# Minibinder variants against a Methylobacterium PIN domain protein

The target was a predicted nucleic acid-binding protein from Methylobacterium that contains a PIN domain.

Target sequence: MLDSVADFSDRSQLPLLLDTNVYILDASGKLPESVATFVDRSRLFHCTICLSEIATGIANAASARGWSAIRNHYAAVFAAIPANRLLVPDAEVWVDAGLIAGTLARVQDFQRAQLKECLNDALIFLTAARAGIPVLTADRGDYDLIHQLAPEGRFISFDL

Starting binder sequence: MSEEEKEKEIEKLFEELKIEDVPFVIGFLRFMALITDDPEIKKQYRKFIAELEEIRKSGDEERAKRFFKRLAEFRKSHGHLSGLLP

In silico complex, binder last:
């Protein structure tokens, strides 16, 4: 099984769903060059859970921008994403993600913040799985346990 | 307000961007380059990012001002860049 960017380095136009940390690394110029090249030649999909996490970060920044400016900024981002590249968790994914996050929280003794993060990760992972698309992430630890409970999904990881 | 008047208002807002806005503009352009499917537009965004990095390093305020005028002109064919405005 291929679970690393290095394993896919010679392939192009592969469908790929970006985890939130990839957007953040890219925006700050910290995405490794090999990963940036891989992302650039891939066919990208965007999960609304990731977009919500990015929006939260934008709204919480000490930027001094007002509410209407924040909304205008995000509206432009949303409008730029092709509709067929935007993935939304369906009802079944929401329920299954809750079952996964609750199970892992019990088994791993998660704190409340870890449970919330796990729920978002499960939503992202299952949304990608339903589309047959692997998740690209900088943090393998986010998805190893989720994958054990949802072996139909795939993720690809990279090191910083 | 007519479309011509809206266009002039937008151009004015782009011209009000300053060198201290450059990090924000870079981040936005990187996000836009990531989500845009058109390879020629991605390439143009990357060129803008590279130039803004040079401007950031130099602190050249006049070059920043000229850059934002060019960005306003590019925006006419790529309306999504209006998200840079307050």
């Amino acid at each position: 099984m291929l679970d690393s960017v290095a394993d896919f380095s010679d392939r192009s136009q592969l469908p790929l769903l970006l985890d939130t940390n990839v957007y953040i690394l890219d925006a700050s110029g910290k995405l490794p060059e090999s990963v940036a090249t891989f992302v650039d030649r891939s066919r990208l999909f965007h999960c609304t859970i990731c977009l919500s996490e990015i929006a939260t970060g934008i709204a919480n920044a000490a930027s001094a921008r007002g509410w209407s400016a924040i909304r205008n900024h995000y509206a432009a981002v949303f409008a730029a994403i092709p509709a067929n590249r935007l993935l939304v968790p369906d009802a079944e994914v929401w329920v299954d993600a809750g079952l996964i996050a609750g199970t892992l929280a019990r088994v791993q003794d998660f704190q409340r913040a870890q449970l919330k993060e796990c729920l978002n990760d499960a939503l992202i992972f299952l949304t990608a799985a339903r589309a047959g698309i692997p998740v690209l992430t900088a943090d393998r630890g986010d998805y190893d346990l989720i994958h054990q409970l949802a072996p139909e999904g795939r993720f690809i990881s990279f090191d910083l | 307000m007519s479309e011509e008047e809206k266009e002039k208002e937008i151009e004015k807002l782009f011209e009000e961007l300053k060198i201290e806005d450059v990090p924000f503009v870079i981040g936005f352009l990187r996000f836009m380059a990531l989500i845009t499917d058109d390879p020629e537009i991605k390439k143009q965004y990357r060129k803008f990012i590279a130039e803004l990095e040079e401007i950031r390093k130099s602190g050249d305020e006049e070059r920043a001002k000229r850059f934002f005028k060019r960005l306003a002109e590019f925006r006419k064919s790529h309306g999504h860049l209006s998200g840079l405005l307050p």

All structures and binding outcomes here are computed predictions, with no laboratory measurement behind them.

Trial 1. The binder changes R30K, F31I, H80D and G83L made predicted binding much weaker than in the starting design. R30 had hydrogen-bonded to the backbone of target A27, and F31 had packed against target Y23, I54 and V77. The variant could not be placed reliably. A shorter, branched isoleucine may have fitted that hydrophobic patch poorly, but the two loop changes could also have mattered.

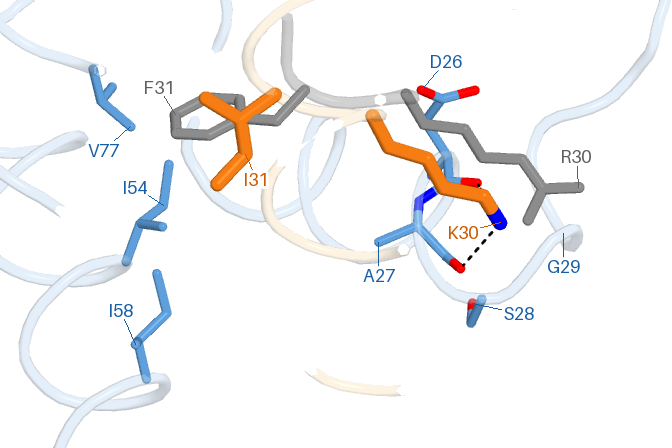
Binder changes F31I and R30K near target A27, I54 and V77, with old side chains gray, new ones orange and target residues blue. Dashes in these pictures mark polar contacts in a single prediction; the discussion ignores those that don't recur across predictions.

Trial 2. With F28M, I35R and R46W, predicted affinity was far lower. Binder I35 had sat among target H46, V77, A80 and I81, and binder R46 had formed a salt bridge with target D40. No dependable complex emerged. Putting a charge in a largely nonpolar site and removing an ion pair were both plausible costs.

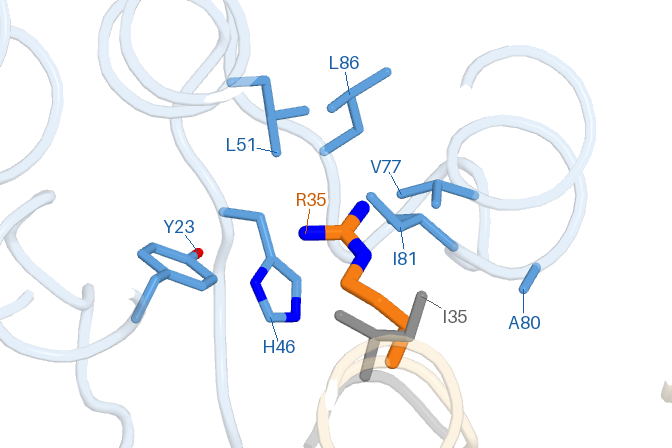
Binder change I35R, overlaid on the earlier pose, near target H46, V77, A80 and I81.

Trial 3. Combining F24Q, L34F, D37E and R46K gave weaker predicted binding. Binder F24 had rested on target R65 and H73, and L34 on target L18, Y23 and L44. The charge-preserving changes could in principle have kept their salt bridges, so lost packing at 24 or crowding at 34 was a possible explanation, though the pose was too uncertain to tell.

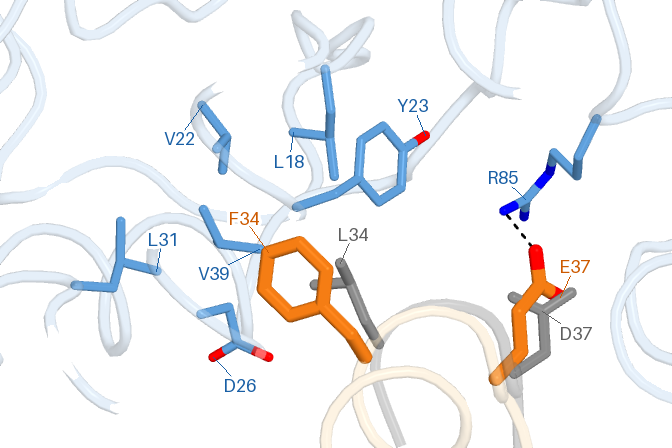
Binder changes L34F and D37E near target L18, Y23 and R85.

Trial 4. Predicted affinity fell sharply with R30L, I35T and D37M. Leucine could not replace the side-chain hydrogen bond from binder R30 to target A27, nor methionine the salt bridge from binder D37 to target R85. Threonine also offered less nonpolar surface at 35. Without a trustworthy pose, these costs remained inferences.

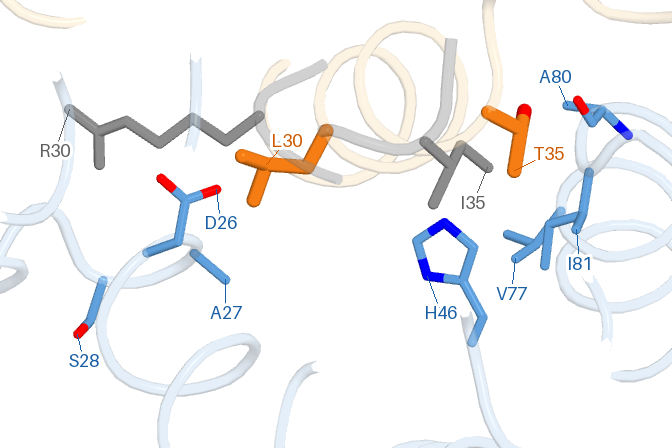
Binder changes R30L and I35T, overlaid on the earlier pose, near target A27, H46 and I81.

Trial 5. G27N, I35V, K42E and R46K together lowered predicted affinity. The smaller binder V35 kept target H46 and I81 but lost V77 and A80. Binder K46 preserved the salt bridge to target D40, while E42 placed a negative charge near that same aspartate. The pose shifted, and binder R30 lost its hydrogen bond. Reduced packing and charge repulsion may both have contributed.

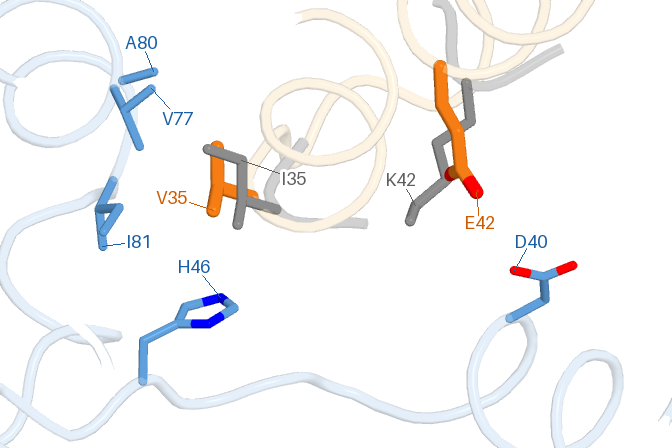
Binder changes I35V and K42E near target D40, H46 and I81.

Trial 6. F28M, F31L and D37E left predicted binding about the same. Binder M28 touched target H73 and Y74 instead of H73 and V77, L31 exchanged the phenylalanine's contacts for target Y74, and E37 kept the bridge to target R85. In the shifted pose, binder E9 gained hydrogen bonds to target S68 and N72, while binder F24 and M32 lost packing. Gains and losses apparently balanced, and the starting design remained the best design so far.

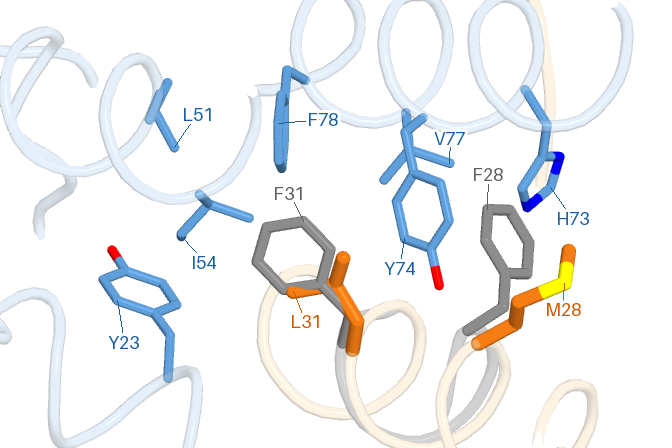
Binder changes F31L and F28M near target Y23, H73, Y74 and V77.

Trial 7. The pair I35Y and K42H produced much weaker predicted binding. Binder K42 had only grazed target D40, whereas I35 had been surrounded by target residues. A bulky tyrosine ring with a polar hydroxyl was therefore the likelier problem, although no reliable pose was available to show it.

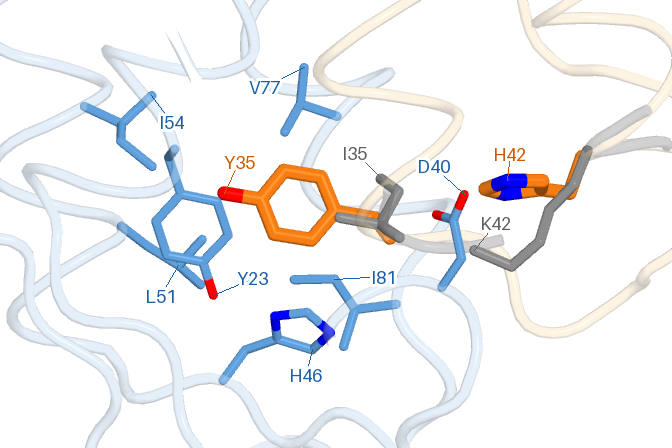
Binder changes I35Y and K42H near target D40, H46, V77 and I81.

Trial 8. Predicted affinity was far lower after L34V, I35L and H80I, and the binder's placement became uncertain. Valine shortened the side chain that had reached target L18, Y23 and L44, and it is less favorable in a helix than leucine. Binder H80 had packed against target A79 and A80. The loss could not be assigned to any one change.

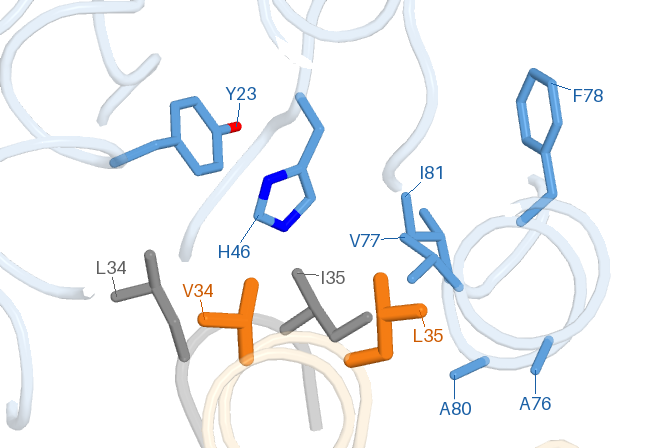
Binder changes L34V and I35L, overlaid on the earlier pose, near target Y23, H46 and I81.

Trial 9. R30M, F31L, D37N and L85V weakened predicted binding, leaving no well-defined complex. As in trial 4, the binder gave up both the arginine that bonded to target A27 and the acid that paired with target R85. These losses seemed likelier causes than F31L, which had been accommodated in trial 6.

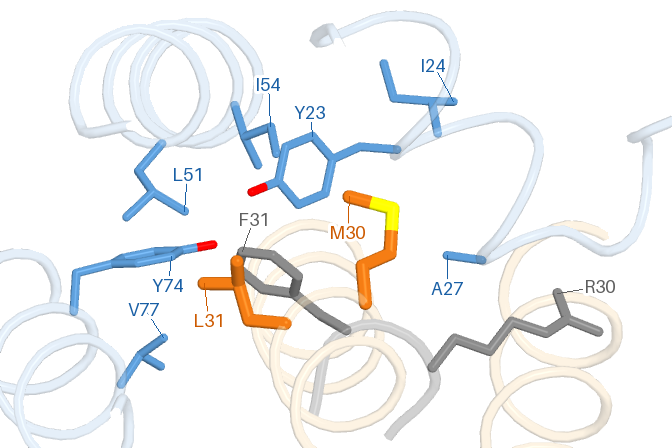
Binder changes F31L and R30M near target Y23, A27 and V77.

Trial 10. With F28Q and R30K, predicted binding was stronger, and this variant became the best design so far. Binder K30 hydrogen-bonded to the backbone of target D26 rather than A27, and packed against both. Q28 only brushed target I58 and H73, giving up the ring's packing. As the pose moved, binder D37 reached target P82 and the backbone of binder P86 bonded to target R65, but binder F24 lost its packing. This mixed exchange did not clearly explain the gain.

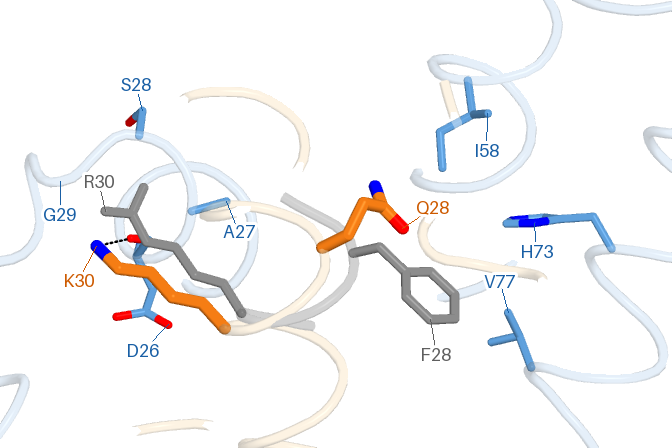
Binder changes R30K and F28Q near target D26, A27, I58 and H73.

Trial 11. K6R, K30R, F31Y and S82N made no appreciable difference to predicted affinity and were not retained. Binder R30 packed on target A27 but lacked the lysine's hydrogen bond. Y31 kept target Y23 and V77 and traded L51 for I54, suggesting room for a hydroxyl in this pose. Binder positions 6 and 82 stayed at the margins of the interface.

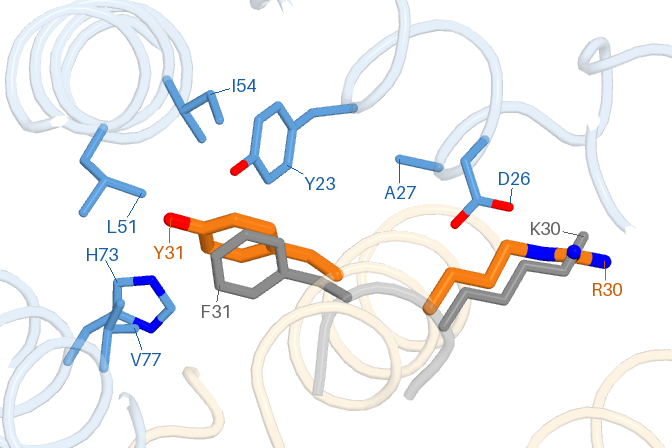
Binder changes F31Y and K30R near target Y23, D26, A27 and I54.

Trial 12. Introducing K30N, I35Q, D37K and L85K left predicted binding far weaker. Lysine replaced the binder aspartate that had paired with target R85, potentially turning attraction into repulsion. Glutamine put a polar group where isoleucine had met target I81, and asparagine may have been too short to reach target D26. No credible pose was found to test these ideas.

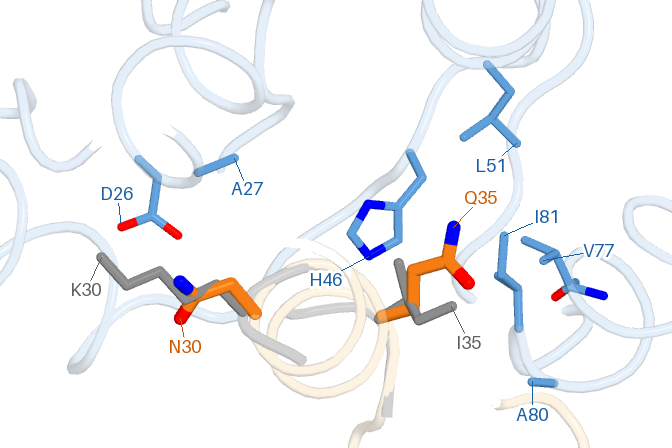
Binder changes K30N and I35Q, overlaid on the earlier pose, near target D26, A27 and I81.

Trial 13. K30R, I35L, E73D and L85P raised predicted affinity, and all were carried forward. Binder R30 again bonded to the backbone of target A27, and L35 touched target H46 as well as I81. Binder D73 and P85 made no lasting contact. The binder's first helix engaged further, with E9 bonding to target S68, and I10 and L13 packing on target H73 and A69. These gains may have outweighed contacts lost by binder F31, D37 and P86. I35L had also appeared in trial 8, so its companions or the different background probably explained that result.

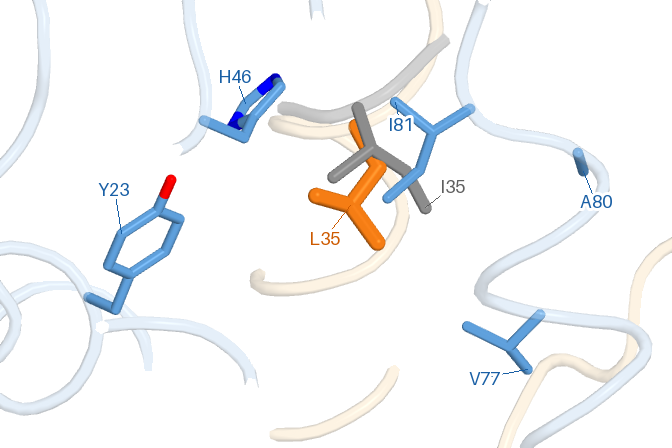
Binder change I35L near target H46, V77 and I81.

Trial 14. Predicted binding grew stronger with Q28M, F31L and I49V, giving a new best design so far. Binder M28 replaced a hydrogen bond to target Y74 with packing on H73 and Y74. L31 kept target Y23 and F78 and exchanged I54 for Y74, while V49 made no steady contact. Binder L13 and F24 reached target I70, and E9 bonded to target N72, although R30 lost its bond to target A27. Flexible nonpolar side chains may have fitted well around the target's rings. Because M28 and L31 had brought no net gain alongside D37E in trial 6, any benefit seemed to depend on context.

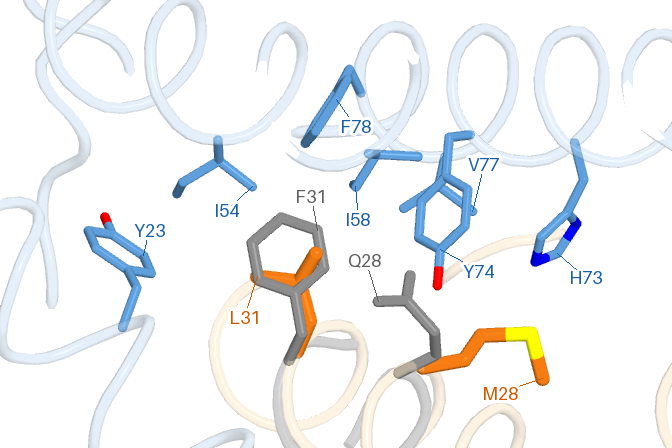
Binder changes F31L and Q28M near target Y23, H73, Y74 and F78.

Trial 15. D21E, L31F and R75Y gave much lower predicted affinity. Binder E21 preserved the salt bridge to target R65, and Y75 lost only a glancing contact with target H73. F31 kept target Y23 but faced L51, I54 and V77 instead of Y74 and F78. Binder K6, E9 and L13 lost packing on target N72 or A69. The larger ring may have unsettled the first helix's fit, but phenylalanine had served in earlier designs and was not tested alone here.

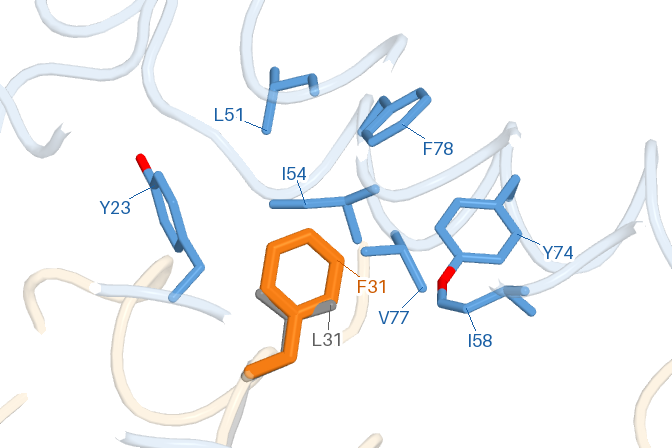
Binder change L31F near target Y23, I54, Y74 and F78.

The best design overall came from trial 14, with much stronger predicted binding than the start and a confidently modelled interface. Its net changes were F28M, F31L, I35L, I49V, E73D and L85P.

Final binder sequence: MSEEEKEKEIEKLFEELKIEDVPFVIGMLRLMALLTDDPEIKKQYRKFVAELEEIRKSGDEERAKRFFKRLADFRKSHGHLSGLPP

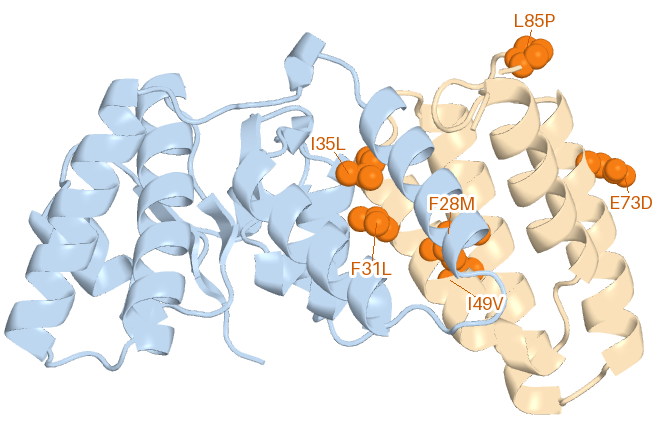
The final complex, with the target pale blue, the binder pale orange and side chains that differ from the start as orange spheres.

The predictions favored a nonpolar face on the binder's second helix: methionine at 28 against target H73 and Y74, and leucines at 31, 34 and 35 covering target L18, Y23, H46, Y74, F78 and I81. Binder F24, M32, H80 and L81 extended this surface, while I10, L13 and F14 from the first helix lay along target A69, I70, N72 and H73.

Around that core, the models favored arginine or lysine at binder 30 near the backbone of target D26 and A27, and glutamate at 9 for target S68 and N72. An acid at binder 21 paired with target R65, and a base at 46 with target D40. An acid at 37 was also favored, although its bridge to target R85 was absent from the final model.

Variants with lower predicted affinity suggested avoiding polar, charged, smaller or aromatic residues at binder 35, replacements for leucine at 34, uncharged residues at 30, and like charges near target D40 or R85. Every trial combined several changes, so these preferences remain inferences.